# Fitting an antibody Fv to a Bosea DUF1902 protein

An aspartate, flanked by another about a helical turn away on either side, marks the site on our target, a DUF1902 domain-containing protein from Bosea sp.

Target sequence: MDSKLALRVFVSHDAANSVWFVVESDIPGLNVEAPSLDALVEAVTDLAPDLIGDNMRDRDRASSEIAISIRHQLTVKPLQAA

Starting antibody Fv: VH: QVQLVQSGAEVKKPGSSVKVSCKASGGTGRRQIISWVRQAPGQGLEWMGWILVRYGVFNYAQKFQGRVIITADESSNTAYMELNSLKSEDTAVYYCAKMDYGSSYDYDDKDTGSLDIWGQGTMVTVSS VL: DIVLTQTPLSLPVSLGDQASISCRSSQSILYYNGIDRFHWYLQKPGQSPKLLIYKASNRESGVPDRFSGSGSGTDFTLKISRVEAEDLGVYFCSQLDVNMRFTFGAGTKLELK

Predicted structure:
């Protein structure tokens, strides 16, 4: 990453309530819930420039592009030989 | 100019639910965020949550987490607030209010989350 | 959560008086971009609240210049240079925090002596 900063947004799914939500974010203010992952991603893309500019002074440099990584971690168990 | 028109007054029994609507008219920008704020008789203002109408993305005040459901219908430009398990202390006027928060190519200095347009309020009375 | 403490809670005045209302935040609300996300509202009897001052010191369209907002960070003041009958009502301060959540002060009732 030579000139771009990467900010992480961790998301999770609450299957019982059928919502996706932000668990943790490098961008302060992304404490949001959505009815689908697609809606959450679109809202993050829409809100992030303003939240970065408002809440993250070091990230508000002109001409810099900022990459956003939206992550959902899953845990699986490997199959065992019979 | 944007106007917010809310559904009419309601009388409810304890333990029931209420759903208040808030219809925006008069044209809006790309990012319409509707906040819900209530006011018990003789009391101050209490924020309940907001919804970004276009995407249905929401944020609830911690006090109301688990009891409030805020939804939106983009096609009718209407937001809804449902409050469950009503108690007598939920008797209040419920307001919707528009917040414009976000970037503007014109350097709009109102983009700091002010609630500039308010609905007329919906009285919800919870009595035995 | 950020707590906004308004003083006084009641402010009796005569018409033509100068009025001053204070709002103190439990922590600084001045953000890295130099903006206080702090606003004043007026609620007249029987009406919805209306935005009066946004961003601590900016008058909303149609608000007379006898209203002025000042302060930054933790201490904010609303002043009315010459109170008129239409100014009576309850004044609320509010803030939007970094998590995009609102809080309001308890309100200050401006009323005739």
């Amino acid at each position: 990453m030579d000139s771009k900063l990467a900010l992480r947004v961790f998301v999770s799914h609450d299957a019982a309530n059928s919502v996706w939500f932000v668990v943790e974010s490098d961008i302060p203010g992304l404490n949001v819930e959505a009815p689908s992952l697609d809606a959450l991603v679109e809202a993050v893309t829409d809100l992030a420039p303003d939240l970065i500019g408002d809440n993250m002074r070091d990230r508000d440099r002109a001409s810099s592009e900022i990459a956003i990584s939206i992550r959902h971690q899953l845990t699986v168990k490997p199959l065992q030989a019979a | 100019q944007v106007q917010l028109v809310q559904s009419g007054a309601e009388v409810k029994k304890p333990g029931s639910s209420v759903k208040v609507s808030c219809k925006a008219s008069g044209g809006t920008g790309r990012r319409q965020i509707i906040s819900w704020v209530r006011q018990a008789p003789g009391q101050g203002l209490e924020w309940m949550g907001w919804i970004l109408v276009r995407y249905g993305v929401f944020n609830y005040a911690q006090k109301f987490q688990g009891r409030v459901i805020i939804t939106a219908d983009e096609s009718s430009n209407t937001a809804y607030m449902e409050l469950n398990s009503l108690k007598s202390e939920d008797t209040a006027v419920y307001y919707c209010a528009k917040m414009d928060y976000g970037s503007s190519y014109d350097y709009d200095d109102k983009d700091t989350g002010s609630l500039d347009i308010w609905g007329q309020g919906t009285m919800v009375t919870v009595s035995s | 959560d950020i707590v906004l403490t308004q003083t006084p809670l009641s402010l009796p005045v005569s018409l033509g008086d100068q009025a001053s209302i204070s709002c103190r935040s439990s922590q600084s609300i001045l953000y890295y971009n130099g903006i206080d996300r702090f606003h004043w509202y007026l609620q007249k009897p029987g009406q919805s609240p209306k935005l009066l001052i946004y961003k601590a010191s900016n008058r909303e369209s149609g608000v007379p210049d006898r209203f002025s907002g000042s302060g930054s960070g933790t201490d904010f003041t609303l002043k009315i240079s010459r109170v008129e009958a239409e100014d009576l009502g309850v004044y609320f301060c509010s803030q939007l925090d970094v998590n995009m959540r609102f809080t309001f002060g308890a309100g200050t009732k401006l009323e005739l002596k």

That aspartate is D50, between D46 and D54. Target residues have no prefix, while H: and L: mark the binder's heavy and light chains, numbered sequentially rather than by an antibody scheme. All structures and binding changes here are computed predictions, not measurements. Each mutant is made from and compared with the baseline, the best design so far.

## 1. H:R31K

In CDR-H1, H:R31 forms salt bridges with D46 and D50, hydrogen-bonds to the D46 backbone and rests against L47. What happens with lysine?

Result: The mutation is predicted to impair binding and is dropped. Lysine keeps the D50 salt bridge but merely touches D46. Its amine probably cannot span the aspartates as arginine's broad guanidinium group does.

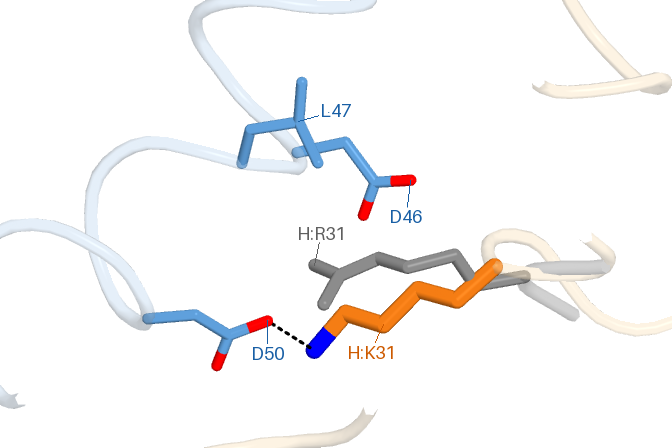
H:R31K, with the old side chain gray, the new one orange and target residues D46, L47 and D50 blue. Only one of the repeated predictions is pictured each time, with dashes for its possible hydrogen bonds; the text follows the consensus of the predictions, so the two can differ.

## 2. H:V57L

H:V57, in CDR-H2, nestles against V32, A34 and A43. How does leucine fare there?

Result: This is a poorer predicted binder, so valine stays. Leucine loses A34, and the H:Y101 contact with D50 and the L:V98 hydrogen bond to N55 also go, although L:M100 gains G29. The longer side chain may shift the whole interface.

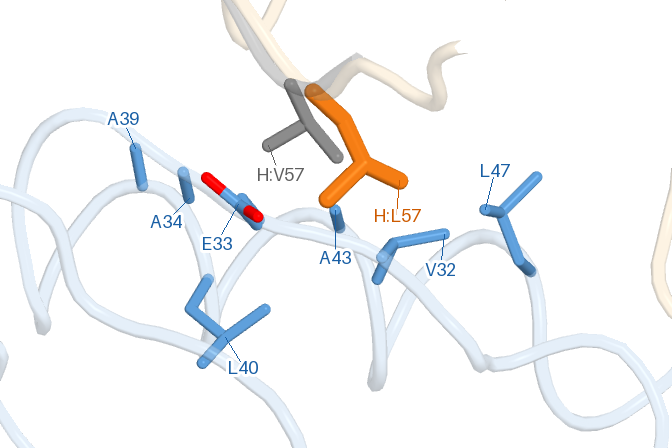
H:V57L with target residues including V32, A34 and A43.

## 3. L:G34P

L:G34, in CDR-L1, has no lasting contact with the target. What does proline do here?

Result: Predicted binding is essentially unchanged, and glycine stays. Proline makes no steady contact either, while H:F58 picks up A34. The loop seems to tolerate a stiffer backbone.

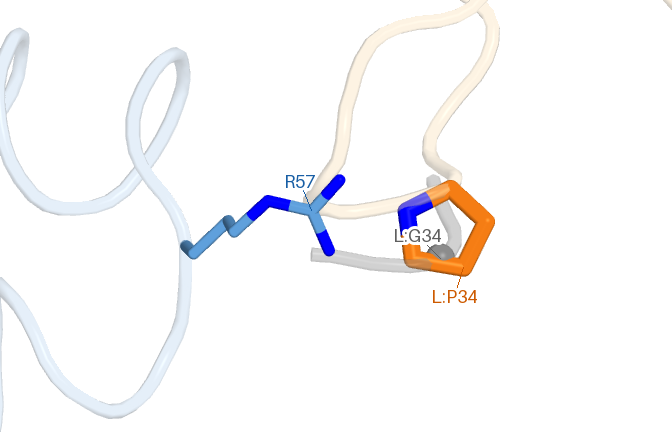
L:G34P near target residue R57.

## 4. H:V57D

The partners of H:V57, namely V32, A34 and A43, are all nonpolar. What if it becomes aspartate?

Result: The mutation is predicted to impair binding severely and is discarded. No reliable bound arrangement emerges. Burying a carboxylate against nonpolar groups, on an already acidic surface, is probably costly.

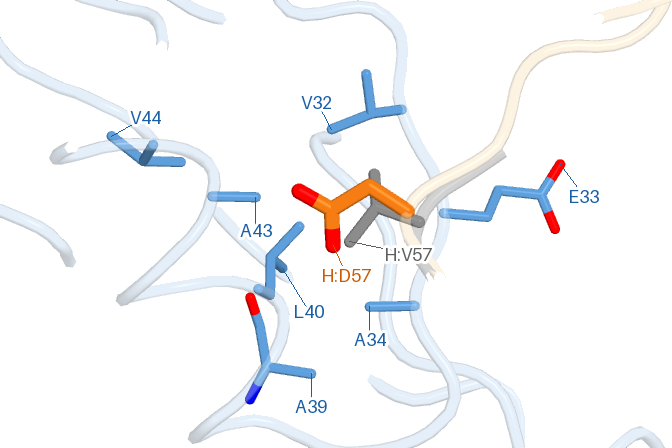
H:V57D overlaid on the baseline pose, with target residues including V32, A34 and A43.

## 5. H:V57Y

How does tyrosine do in place of H:V57, against the same V32, A34 and A43 patch?

Result: It gives a far poorer predicted binder, and valine remains. The complex cannot be modelled with confidence, plausibly because the ring needs more room than the patch offers.

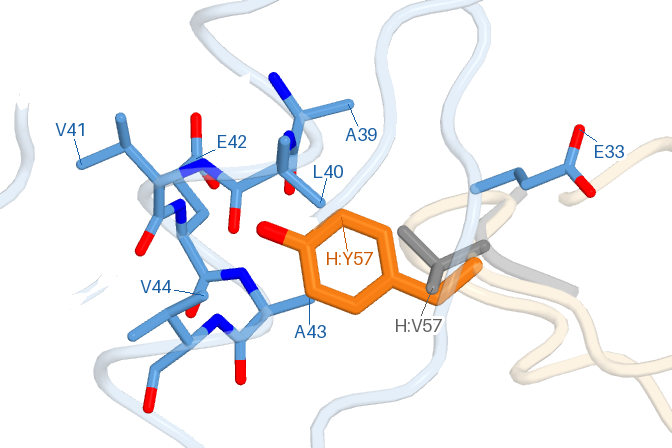
H:V57Y overlaid on the baseline pose, with target residues including E33, A39 and A43.

## 6. L:R37Y

L:R37, in CDR-L1, forms a salt bridge with D54. What follows from exchanging it for tyrosine?

Result: The mutation is predicted to improve binding and joins the baseline. Tyrosine hydrogen-bonds to D54 and lies against it, and H:Y101 now presses on D54 too. A snug polar contact may be worth more here than the charge pair.

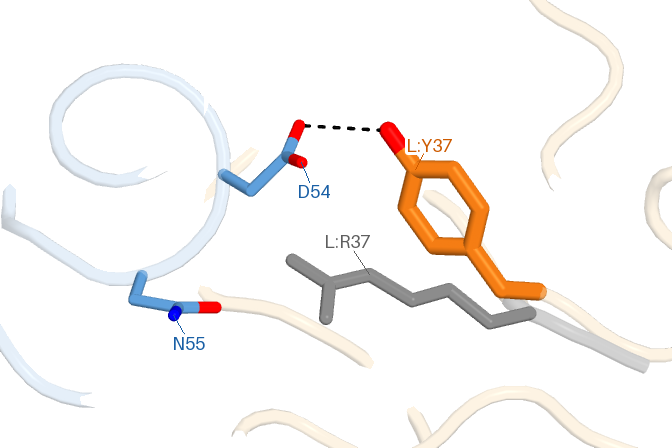
L:R37Y beside target residues D54 and N55.

## 7. H:D100N

H:D100, in CDR-H3, makes no consistent target contact. Does neutralizing it to asparagine matter?

Result: Predicted binding stays about level, so aspartate is retained. Asparagine also finds no partner. The charge is probably too far from the acidic surface to count.

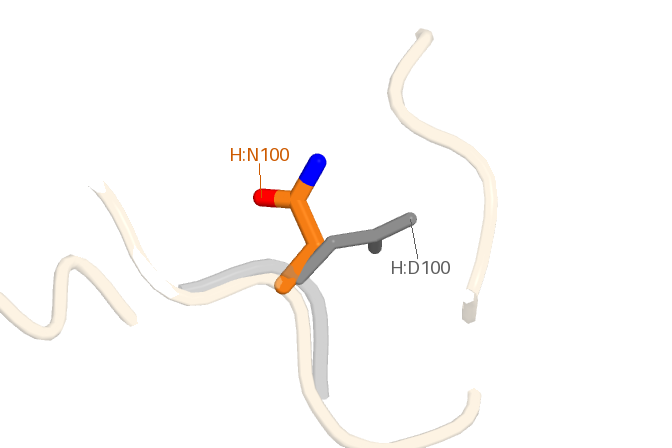
H:D100N, with no target residue close enough to draw.

## 8. H:L52V

H:L52, in CDR-H2, leans on A43. What is the effect of shortening it to valine?

Result: The mutant is a much poorer predicted binder and is set aside. Valine has no steady target contact, and H:V57 loses A39, though H:F58 gains V19. Leucine's length appears necessary to reach the helix.

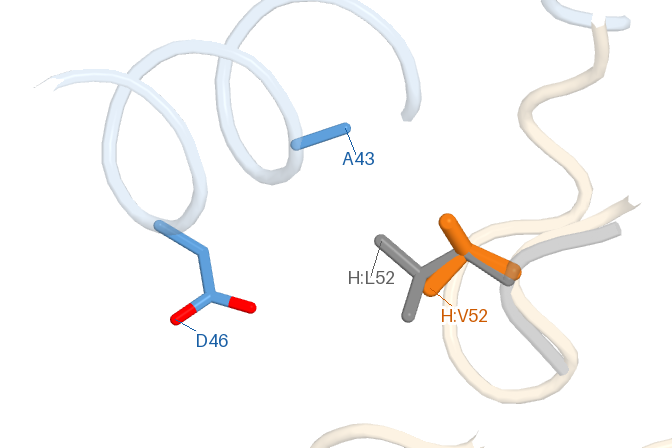
H:L52V near target residues A43 and D46.

## 9. L:N99P

In CDR-L3, L:N99 touches N31 and hydrogen-bonds to it. How does proline compare?

Result: Proline is predicted to impair binding greatly and is not kept. The binder's placement becomes uncertain. Proline lacks the side-chain amide and constrains the backbone, and either change could be responsible.

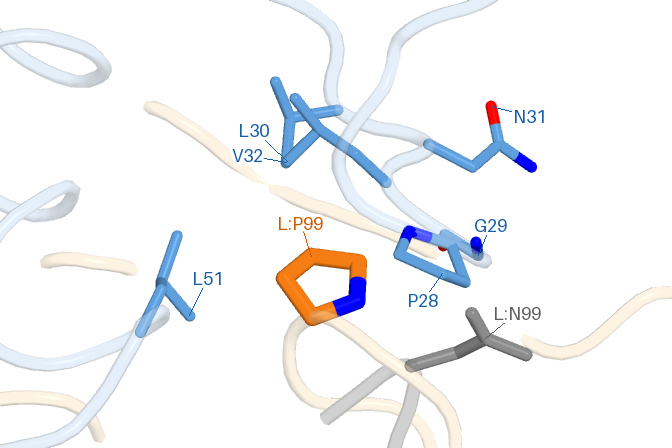
L:N99P with target residues including G29, N31 and L51.

## 10. H:S103F

H:S103, in CDR-H3, only grazes D50 in this baseline. What does phenylalanine bring?

Result: This is a far poorer predicted binder, so serine stays. There is no dependable pose to inspect, but a bulky nonpolar ring may fit badly beside D46 and D50.

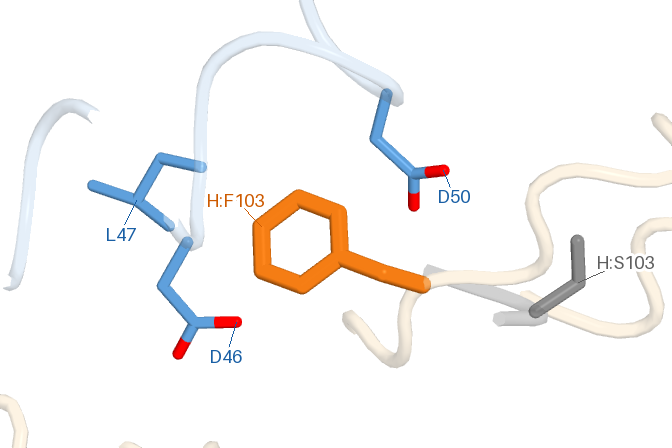
H:S103F near target residues D46, L47 and D50.

## 11. H:G102W

The neighbouring H:G102 also just brushes D50. What happens when it becomes tryptophan?

Result: The mutation is predicted to impair binding sharply and is dropped. Tryptophan reaches L47 and L51, but H:R31 loses its packing against D46, H:Y101 loses D50, and H:D111 comes close to the like-charged D54. The new hydrophobic contact seems to come at the price of disturbing its surroundings.

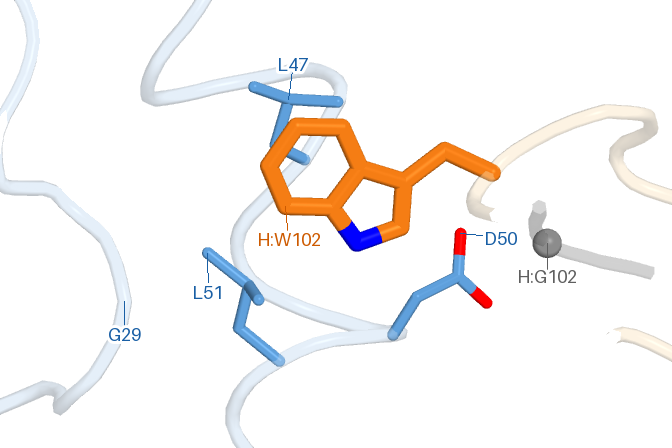
H:G102W among target residues G29, L47, D50 and L51.

## 12. L:Y32W

L:Y32, in CDR-L1, lies along N55, M56 and R57. How does a different aromatic, tryptophan, perform?

Result: The mutant is a much poorer predicted binder, and tyrosine is kept. No trustworthy pose is found. The larger ring or the missing hydroxyl may be to blame.

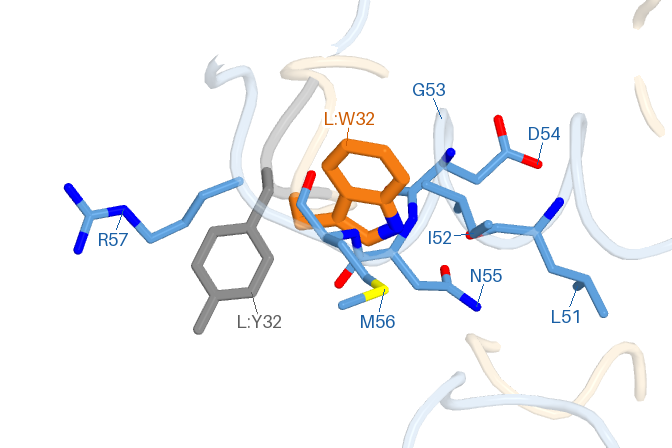
L:Y32W overlaid on the baseline pose, with target residues including N55, M56 and R57.

## 13. H:V57A

In the current baseline, H:V57 contacts V32, A34, A39 and A43. What comes of trimming it to alanine?

Result: This is a far better predicted binder and becomes the baseline. Alanine only skims V32, E33, A34 and A43. H:F58 gains V19, while H:R31 and L:N99 lose some packing but keep their polar bonds. These contacts alone do not explain the gain. Given the leucine, tyrosine and aspartate outcomes, a tight nonpolar spot seems likely, where a methyl group lets CDR-H2 settle against the target strand.

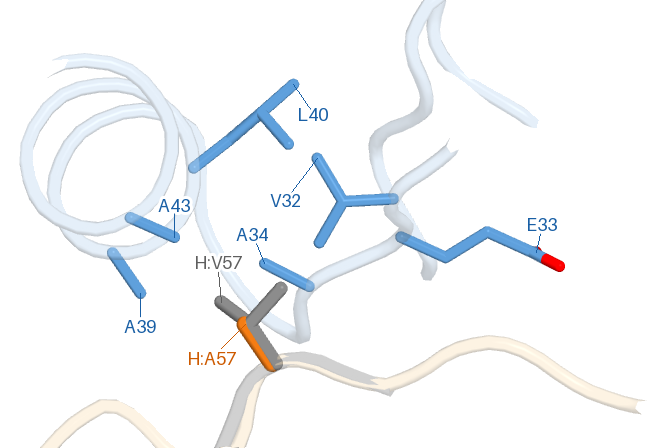
H:V57A with target residues including V32, E33, A34 and A43.

## 14. H:R31L

H:R31 still pairs with D46 and D50 and hydrogen-bonds to the D46 backbone. What does leucine do in its place?

Result: Leucine is predicted to impair binding heavily, so arginine stays. It touches D46 without any salt bridge, H:S103 loses its hydrogen bond to D50, and H:D111 approaches that same negative charge. Taken with lysine, this suggests that both arginine's charge and its shape matter.

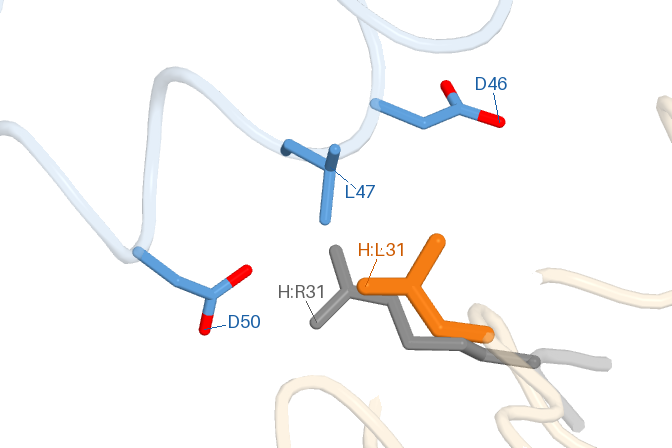
H:R31L beside target residues D46, L47 and D50.

## 15. L:V98S

L:V98, in CDR-L3, sits against N55 and hydrogen-bonds to it through the backbone. How does serine fare?

Result: Predicted binding is about the same, and valine is retained. Serine gives up the packing but preserves the backbone bond, suggesting that the side chain contributes little.

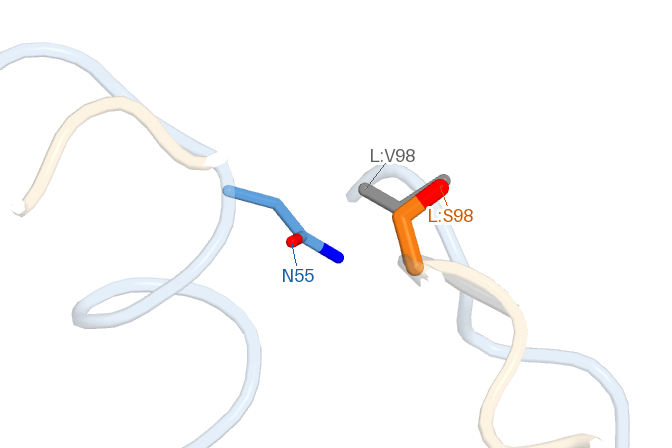
L:V98S beside target residue N55.

## 16. H:S104D

H:S104, in CDR-H3, has only a glancing contact with D50. What if it becomes aspartate?

Result: The mutation has no clear effect on predicted binding and is not adopted. Aspartate makes no lasting target contact, so it may avoid repulsion by facing the solvent.

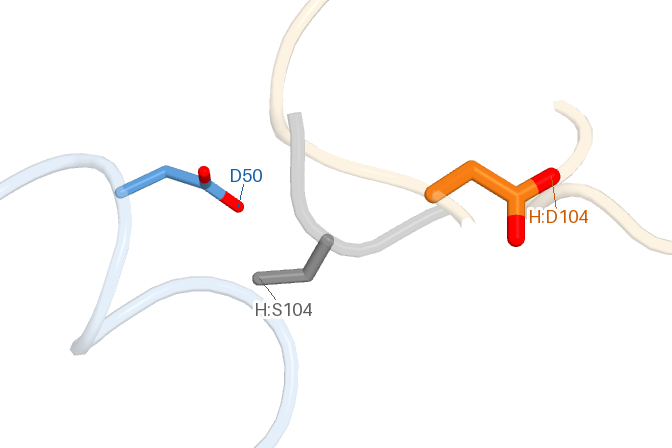
H:S104D near target residue D50.

## 17. H:F58L

H:F58, in CDR-H2, covers V19, E33 and A34, and its backbone hydrogen-bonds to that of E33. How does leucine compare?

Result: The mutant is a poorer predicted binder, so phenylalanine stays. Leucine keeps the E33 contact and backbone bond, and H:Y60 now touches E33, but V19 and A34 are lost. The broad ring probably covers these strands better.

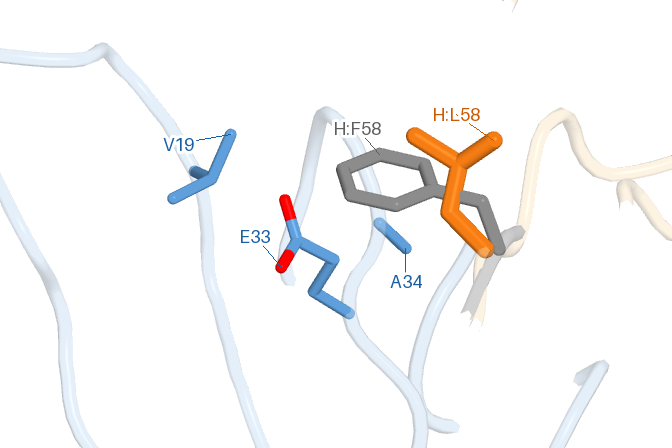
H:F58L with target residues V19, E33 and A34.

## 18. H:S103P

In this baseline, H:S103 makes a backbone hydrogen bond to D50. What happens with proline?

Result: Predicted binding hardly changes, and serine remains. Proline, which has no backbone NH, loses the bond and only brushes D50. That bond therefore looks dispensable, and phenylalanine's problem here is more likely its bulk.

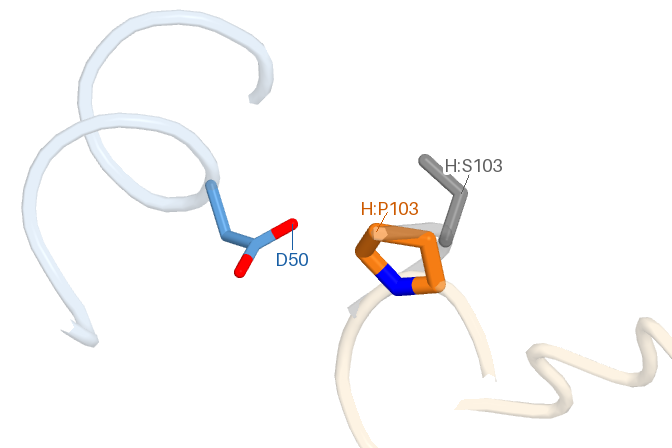
H:S103P near target residue D50.

## The final design

The best design carries L:R37Y/H:V57A. It is a far better predicted binder than the start, with a confidently modelled interface.

Final sequence: VH: QVQLVQSGAEVKKPGSSVKVSCKASGGTGRRQIISWVRQAPGQGLEWMGWILVRYGAFNYAQKFQGRVIITADESSNTAYMELNSLKSEDTAVYYCAKMDYGSSYDYDDKDTGSLDIWGQGTMVTVSS VL: DIVLTQTPLSLPVSLGDQASISCRSSQSILYYNGIDYFHWYLQKPGQSPKLLIYKASNRESGVPDRFSGSGSGTDFTLKISRVEAEDLGVYFCSQLDVNMRFTFGAGTKLELK

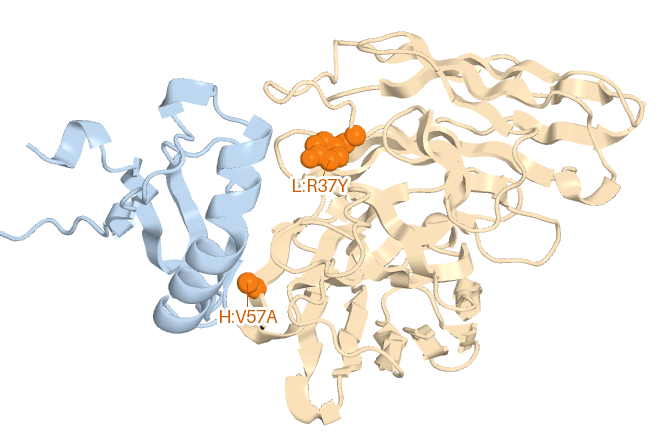
The final complex, with the target pale blue, the binder pale orange and the L:R37Y/H:V57A side chains as orange spheres.

## What this target wants

Along the acidic helical face, the predictions favor arginine at H:31 to span D46 and D50, together with tyrosines that combine packing and hydrogen bonding. H:Y55 and H:Y105 meet D46, while H:Y101 and L:Y37 meet D54. Of these tyrosines, only L:Y37 is tested by mutation.

In CDR-H2, they favor nonpolar side chains of closely matched size: a small alanine at H:57, a leucine long enough to reach A43 at H:52, and a phenylalanine over the strands at H:58. On the light chain, they favor keeping L:Y32 against N55 through R57 and L:N99 bonded to N31.

The predictions disfavor bulk at H:57, H:102 and H:103, negative charge at H:57, tryptophan at L:32 and proline at L:99. Proline is tolerated at L:34 and H:103, as are the charge changes tried at H:100 and H:104, but none brings a predicted gain.